An arginine on a loop is the landmark of this site, next to a sheet surface lined with valines and bordered by lysines. The target is a RelE/ParE family toxin of a type II toxin-antitoxin system from Bacteroidota, and the binder is an 86-residue helical minibinder.

Target sequence: MNYIVELFPKARLELLEARLWYEEQQQGLGKRFKEEVFRKIDLIQNNPLHYPLKKGLREAQTEVFPYLIVYKVVKSRNMIVIVSIFHTSRHPKKKH

Starting binder: SEQERRFRELYDYSREHAKSLSQDELDSLFDALVAAGYRILAIILAFAFDDVRDGELRDDASLFFVDDPNPRETFRRAAREWEAAR

Here is the predicted structure of the unmutated complex.
Amino acid sequence: MNYIVELFPKARLELLEARLWYEEQQQGLGKRFKEEVFRKIDLIQNNPLHYPLKKGLREAQTEVFPYLIVYKVVKSRNMIVIVSIFHTSRHPKKKH
Amino acid sequence: SEQERRFRELYDYSREHAKSLSQDELDSLFDALVAAGYRILAIILAFAFDDVRDGELRDDASLFFVDDPNPRETFRRAAREWEAAR
């Protein structure tokens, strides 16, 4: 069964903000960041239950960039909802 | 923040509604919300529906972002239209 991927507005904003920040650090780096995020999203879509589950949300980490993609598998509507994309050092729930 | 408050209200309202919905009713309301142009609200409803079925309690709404300035009223209006059509 093929899941439909939806990015919540917060995840879309976080992706945009991180892309712009990386591009300001080095030309082309924002593009590489976006490409890695979407490659991980493709992997999630192909195997949505693979990544660790915590309180009904799953967390997939990007490879080169230290970001977490937080998502829920919404089985009732065959959707993967990406709720957040943020830097691992800014994960306050993991500090607890 | 104002957006976190708006989402909390919508998620809580969606979660309360979802407690009394069957899968068929969820599908019908979801489709009605999407057809009315409220796709994000429909997705939040489906998200909350699965949370109810899974027994998940969420107290951290900061992970969500809702653009609608009055999402609770938007949801109520769409739900009234859905009820009238069935």

All structures here are computed, and calculation rather than experiment decides whether a mutation strengthens, weakens or maintains binding.

In the starting design, the first lead, helix 2 surrounds that arginine, target Arg77, with Leu26, Asp27, Phe30 and Asp31. Helix 3 lies across target Phe8 and the sheet, and the loop after it reaches target Lys10 and Lys55. Mutations always refer to the binder.

Trial 1 makes Leu57→Arg at a loop position with no lasting target contact. Predicted affinity is essentially unchanged, and the current lead stays. The arginine finds no partner either, which probably explains the indifference.

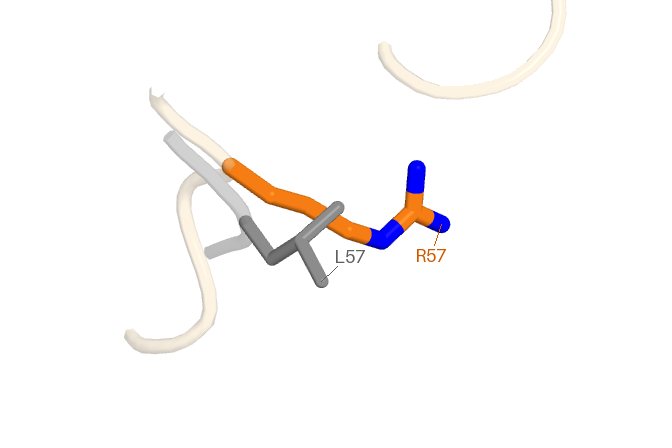
Leu57→Arg, with the old side chain gray and the new one orange; target residues, blue in close-ups, are too distant to appear here. These views use one predicted model apiece and draw its polar contacts as dashes; the description keeps to bonds found in a majority of the models.

Trial 2 makes Phe65→Thr in the same loop, where the ring rests against target Pro9 and Lys10. The result is a large predicted gain, and this becomes the current lead. Threonine keeps only the contact with target Lys10. A small polar residue may suit this edge better than a bulky ring, though the contacts alone do not explain the gain.

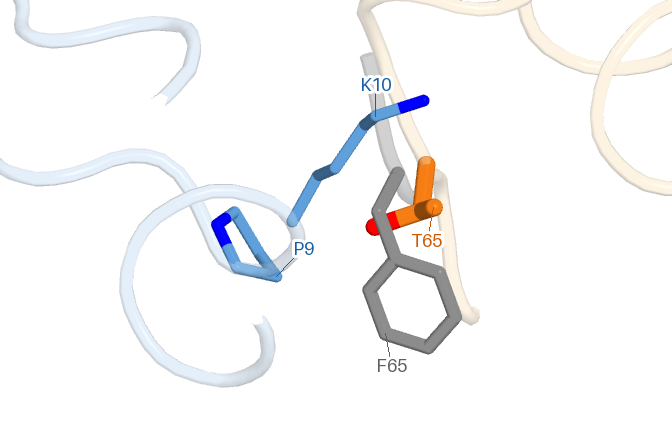
Phe65→Thr beside target Pro9 and Lys10.

Trial 3 combines Gln23→Asn, Ile43→Arg, Glu56→Leu and Thr65→Asn. Binder Gln23 hydrogen-bonds to the backbone of target Ser76, and Ile43 in helix 3 nestles among target Glu6, Phe8, Met79 and Val81. In the loop, Glu56 touches target Lys55 and Gly56, and Thr65 touches target Lys10. The calculation strongly disfavors the set, which is dropped. No reliable complex emerges. Burying a charge at position 43 is a plausible cause, but it is not tested alone.

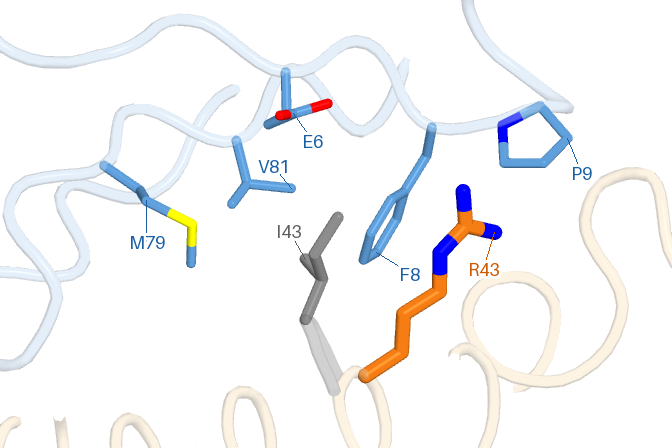
Ile43→Arg, overlaid on the earlier pose, among target Glu6, Phe8, Met79 and Val81.

Trial 4 brings Phe30→Tyr, Phe47→Ile and Arg80→Glu. Binder Phe30 lies against target Arg77 and Met79, Phe47 in helix 3 covers target Phe8, Leu57, Lys72, Val81 and Val83, and Arg80 in helix 4 has no steady partner. Together they are expected to enhance affinity, and all are carried forward. Tyrosine keeps the old contacts, isoleucine retains only target Lys72, and binder Ile40 gains target Phe8. These shifts offer no clear reason for the gain, and no single mutation can be credited.

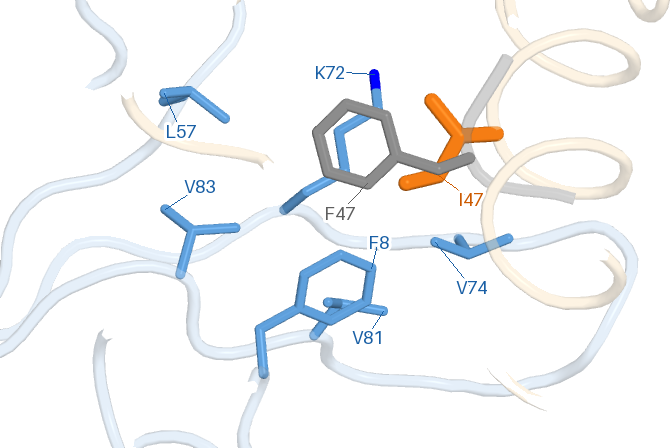
Phe47→Ile with target Phe8, Leu57, Lys72 and the nearby valines.

Trial 5 makes Asp27→Tyr in helix 2, where the aspartate forms a salt bridge with target Arg77. The variant ranks far worse and is set aside. Tyrosine leans on that arginine and hydrogen-bonds to the backbone of target Ser76, while binder Gln23 loses its own bond there. A neutral ring apparently cannot replace the charge pairing.

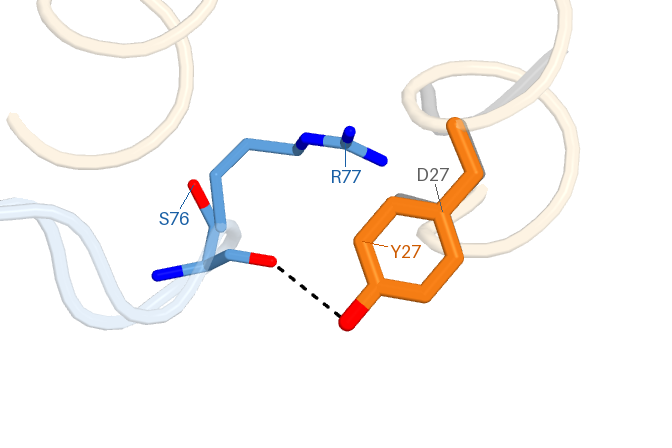
Asp27→Tyr beside target Ser76 and Arg77.

Trial 6 makes Asp51→Tyr in helix 3, at a salt bridge with target Lys72. This is expected to reduce affinity, so the aspartate stays. The tyrosine holds no stable contact, and binder Ile43 loses touch with target Val81. The missing charge pair is the likeliest cause.

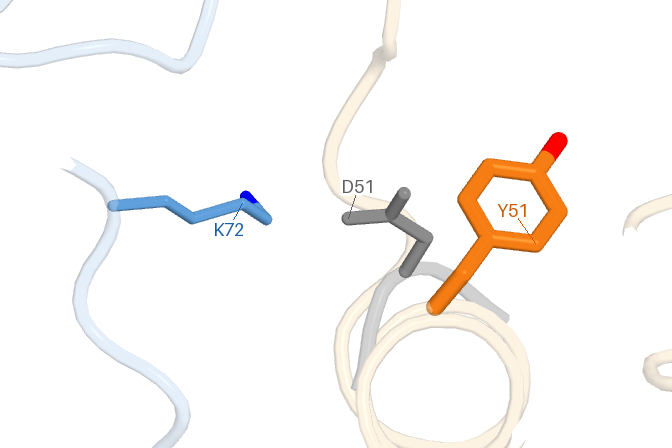
Asp51→Tyr near target Lys72.

Trial 7 joins Tyr30→Gln, Arg58→Val and Asp60→Phe. Binder Tyr30 touches target Arg77 and Met79. In the loop, Arg58 sits near the like charge of target Lys72, and Asp60 grazes target Lys55 and Leu57. By the model, this variant is far less likely to bind, and the current lead stands. Its placement is uncertain. Losing the ring at 30 or the acid at 60 could contribute, but the effects cannot be separated.

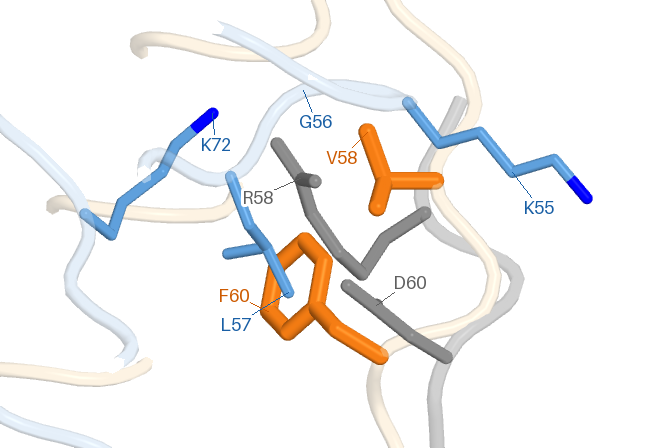
Arg58→Val and Asp60→Phe with target Lys55, Gly56, Leu57 and Lys72.

Trial 8 changes helix 3 with Ile40→Ser, Ile43→Val and Asp50→Arg. Both isoleucines touch target Phe8 and its neighbors. Binder Asp50 lies against target Val74 and hydrogen-bonds to the target's Lys75 and Ser76 backbone and Ser76 side chain. A large predicted loss rules the set out. The binder has no dependable position, perhaps because it sheds nonpolar surface while replacing a compact hydrogen-bond acceptor with a long cation.

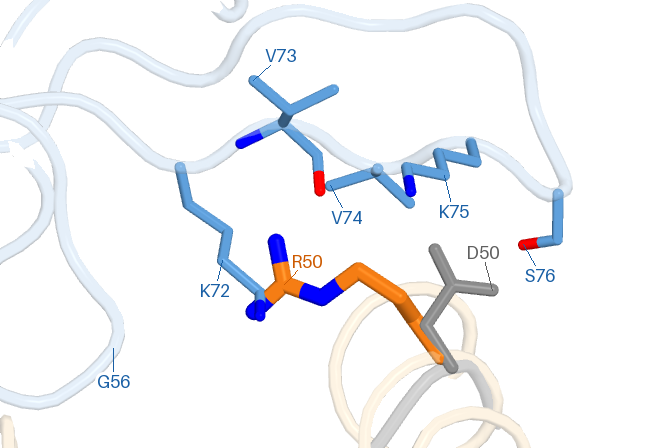
Asp50→Arg, overlaid on the earlier pose, beside target Lys72 through Ser76.

Trial 9 combines Ile43→Leu, Ile47→Phe, Asp51→Glu and Leu63→His. Binder Ile43 sits among target Glu6, Phe8, Met79 and Val81, positions 47 and 51 meet target Lys72, and loop residue Leu63 touches target Val83. The combination ranks far worse and is not kept. Histidine hydrogen-bonds to target Ser84 and spreads over its neighbors, and phenylalanine widens its reach too. However, leucine loses target Glu6 and Val81, and glutamate fails to keep the salt bridge. The added contacts seem not to compensate for a disturbed fit along helix 3.

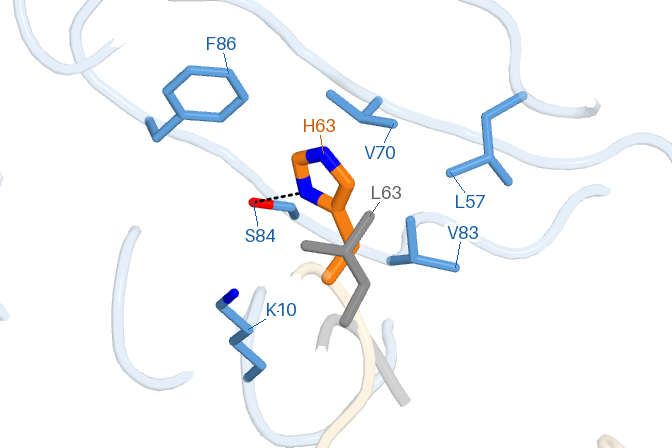
Leu63→His with target Leu57, Val70, Val83, Ser84 and Phe86.

Trial 10 makes Ile47→Arg alone, where isoleucine rests against target Lys72. It is heavily disfavored by the calculation and is discarded. The model cannot place the binder convincingly, probably because a positive charge suits neither the valine surface nor the adjacent lysine.

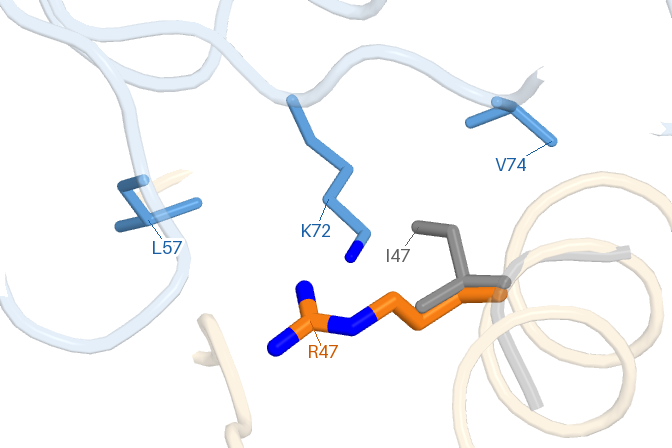
Ile47→Arg, overlaid on the earlier pose, near target Leu57, Lys72 and Val74.

Trial 11 makes Asp60→Lys at a loop residue that only brushes target Lys55 and Leu57. Affinity is expected to fall, and the current lead is retained. The new lysine has no regular partner, so contacts say little. Reversing a charge near the target's lysines may be unfavorable even at a distance.

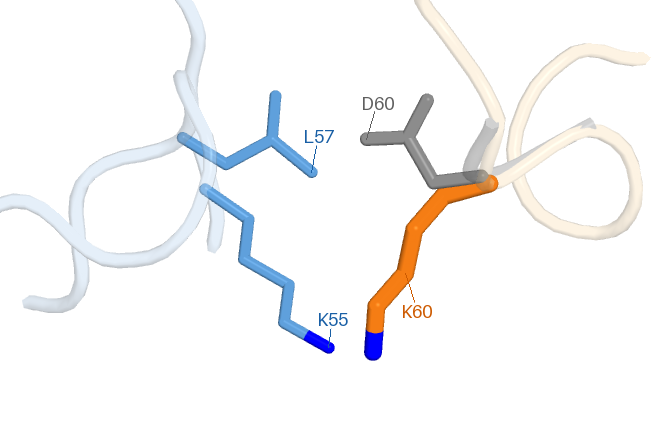
Asp60→Lys near target Lys55 and Leu57.

Trial 12 makes Arg58→Ile, replacing the loop arginine close to target Lys72. The calculation favors it, and it becomes the current lead. Isoleucine settles against target Leu57, although some contacts with target Arg77 and Val83 lapse elsewhere. The likely benefit is the exchange of charge repulsion for a nonpolar contact.

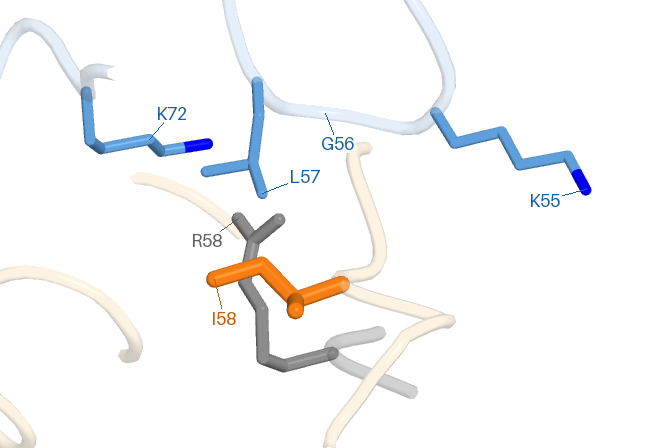
Arg58→Ile with target Lys55, Gly56, Leu57 and Lys72.

Trial 13 brings Tyr30→Phe, Ile44→Leu, Ile47→Phe and Val66→Leu. The first three positions touch target Arg77, Phe8 and Lys72 respectively, while loop residue Val66 has no steady contact. A predicted gain makes this the current lead. Positions 30 and 44 keep their partners, and 66 remains free. The restored binder Phe47 spans target Phe8, Lys72, Val74, Val81 and Val83, and binder Ile58 now also reaches target Lys72. Fuller coverage of the sheet may help, but the ring is never tested alone, and trial 4 ranks better while removing it.

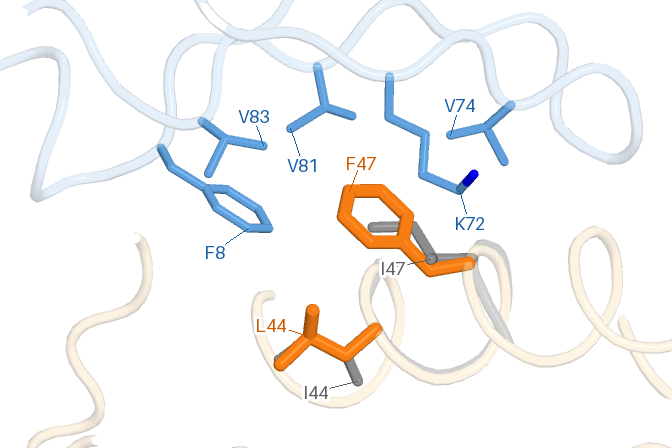
Ile47→Phe and Ile44→Leu with target Phe8, Lys72, Val74, Val81 and Val83.

Trial 14 combines Asp27→Tyr, Asp50→Tyr, Asp51→Gln and Leu57→Tyr. The aspartates engage the target's Arg77, Lys75–Ser76 loop and Lys72 respectively, and binder Leu57 skims target Lys55 and Gly56. Expected affinity drops sharply, and none is adopted. No trustworthy arrangement is found. Removing these acids together plausibly strips away the polar anchors, in keeping with trials 5 and 6.

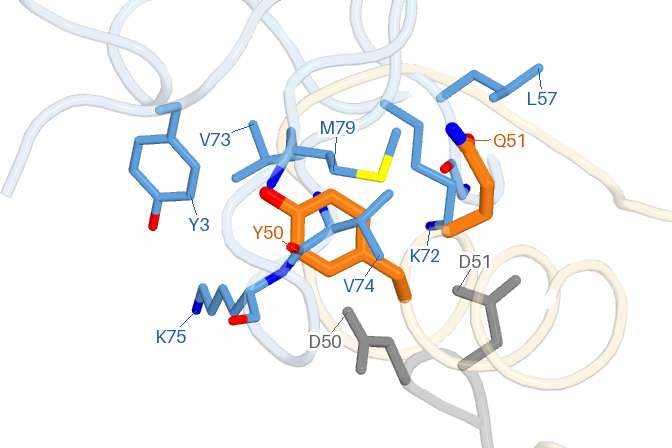
Asp50→Tyr and Asp51→Gln, overlaid on the earlier pose, beside target Lys72 through Lys75.

Trial 15 makes Ser14→Met, Phe30→Tyr, Arg39→Lys and Phe47→Arg. Binder Ser14 in helix 1 has no stable partner, Phe30 touches target Arg77, Arg39 in helix 3 forms a salt bridge with target Glu6, and Phe47 covers the sheet. The variant ranks far below the current lead, which stays. Its binding mode is unresolved. Arginine at 47 is the main suspect, given trial 10.

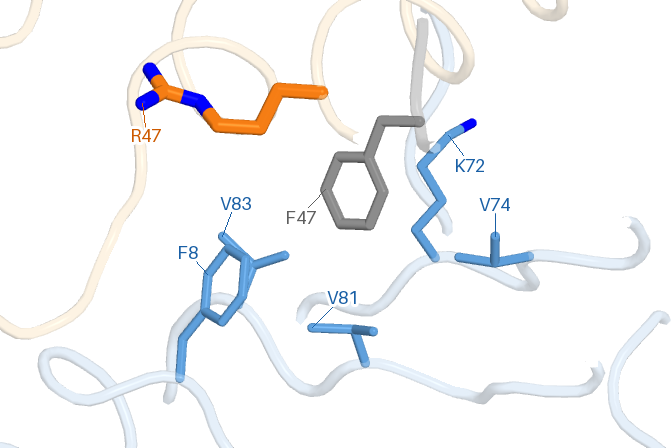
Phe47→Arg, overlaid on the earlier pose, among target Phe8, Lys72, Val74, Val81 and Val83.

Trial 16 pairs Leu57→Arg, at the fringe of target Lys55 and Gly56, with Phe30→Tyr, Arg39→Lys and Phe47→Arg, at the contacts with target Arg77, Glu6 and the sheet. The predicted loss is large, and the set is dropped. Again the binder cannot be placed with confidence, which points to the shared mutations, most plausibly the charge at 47.

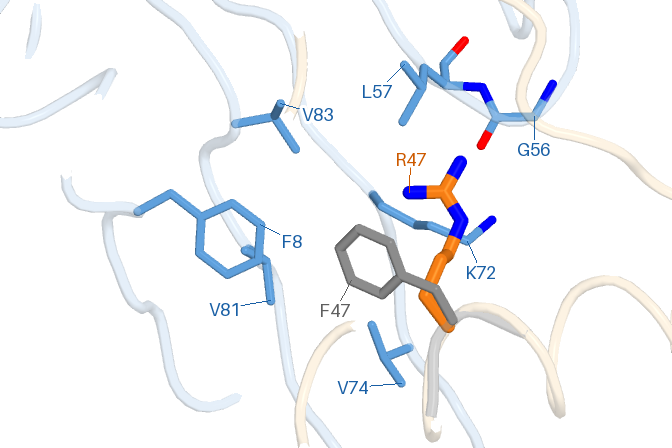
Phe47→Arg, overlaid on the earlier pose, with target Phe8, Leu57, Lys72 and the nearby valines.

Trial 17 makes Asp50→Trp alone, at the hydrogen bonds to target Lys75 and Ser76. The model finds binding far less likely, so the aspartate remains. No credible complex results. A bulky indole cannot accept hydrogen bonds as a carboxylate does, and it probably crowds the target loop.

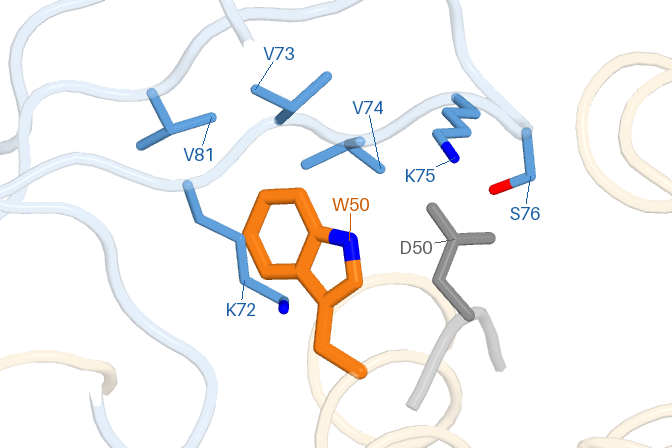
Asp50→Trp, overlaid on the earlier pose, beside target Lys72 through Ser76 and Val81.

Trial 18 combines Arg39→Met, Ile40→Val, Phe47→Tyr and Glu56→Gln. Binder Arg39 pairs with target Glu6, Ile40 touches target Phe8 and Pro9, Phe47 lies on the sheet, and Glu56 hydrogen-bonds to the backbone of target Gly56. The calculation strongly disfavors the variant, and it is left behind. Its contacts cannot be read reliably. A broken salt bridge and a hydroxyl pushed against valines are both possible causes.

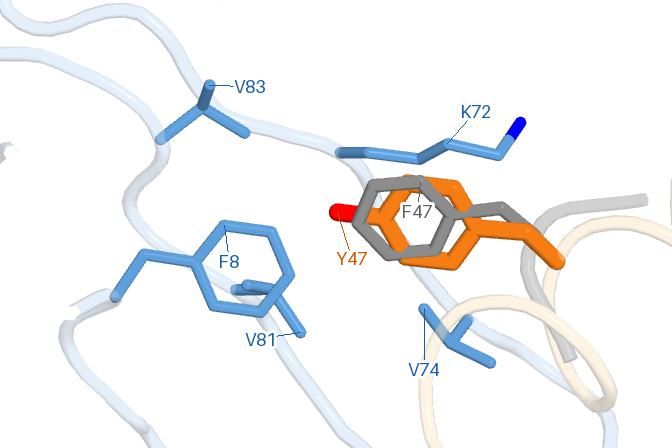
Phe47→Tyr with target Phe8, Lys72, Val74, Val81 and Val83.

Trial 19 makes Arg8→Gly, Leu44→Ile, Leu57→Arg and Glu81→Arg. Binder Arg8 and Glu81, in helices 1 and 4, have no lasting contacts, Leu44 rests on target Phe8, and binder Leu57 skims target Lys55 and Gly56. The variant ranks about level with the current lead, which is kept. Isoleucine only grazes target Phe8, and binder Phe47 loses target Val83, while binder Asp59 and Asp60 gain contacts with target Lys55. These small shifts may cancel.

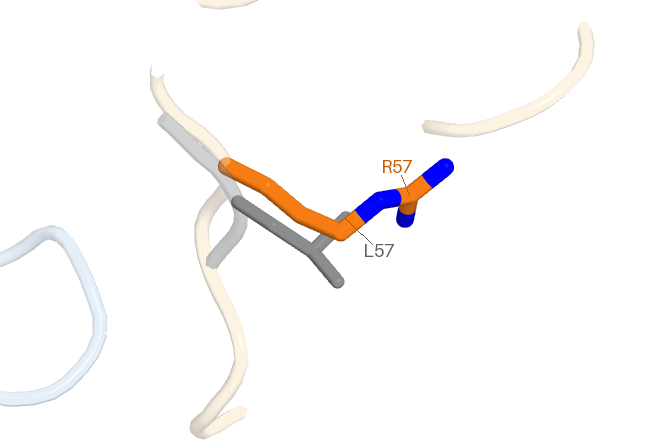
Leu57→Arg, with no target residue near enough to be drawn.

The best design overall comes from trial 13. It ranks far better than the start, has a confidently predicted interface, and carries Ile44→Leu, Arg58→Ile, Phe65→Thr, Val66→Leu and Arg80→Glu.

Final binder: SEQERRFRELYDYSREHAKSLSQDELDSLFDALVAAGYRILAILLAFAFDDVRDGELIDDASLFTLDDPNPRETFRRAAEEWEAAR

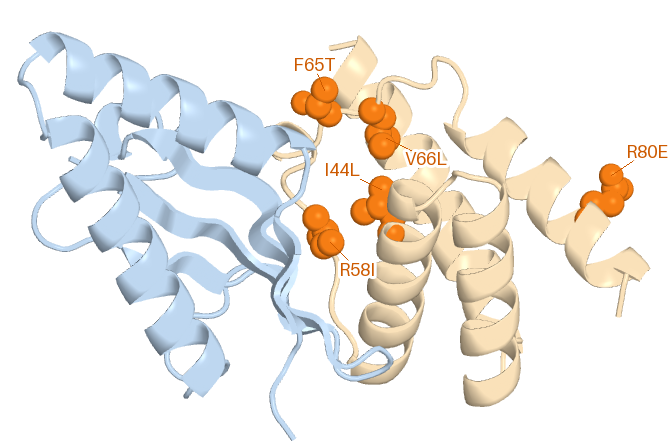
The final complex, with the target pale blue, the binder pale orange and side chains that differ from the start as orange spheres.

The predictions favor a nonpolar center bordered by well-placed acids. Binder Ile40, Ile43, Leu44, Phe47 and Phe64 cover target Phe8 and the adjoining sheet. Position 47 accommodates phenylalanine or isoleucine, whereas every variant with arginine there is a large predicted loss. Among the binder's acids, Asp27 pairs with target Arg77, Asp50 grips the target's Lys75–Ser76 loop, and Asp51 pairs with target Lys72. Replacing any one with an aromatic residue is expected to reduce affinity. Every lead also has a ring at binder position 30 and an Arg39 to meet target Glu6, though neither is tested alone.

In the binder's loop, the calculation prefers isoleucine to arginine at 58, aspartate to lysine at 60, and threonine to phenylalanine at 65, while 57 takes leucine or arginine equally. The predictions argue against charge in the nonpolar center, bulk in place of the anchoring aspartates, and positive side chains at 58 and 60 near the target's lysines.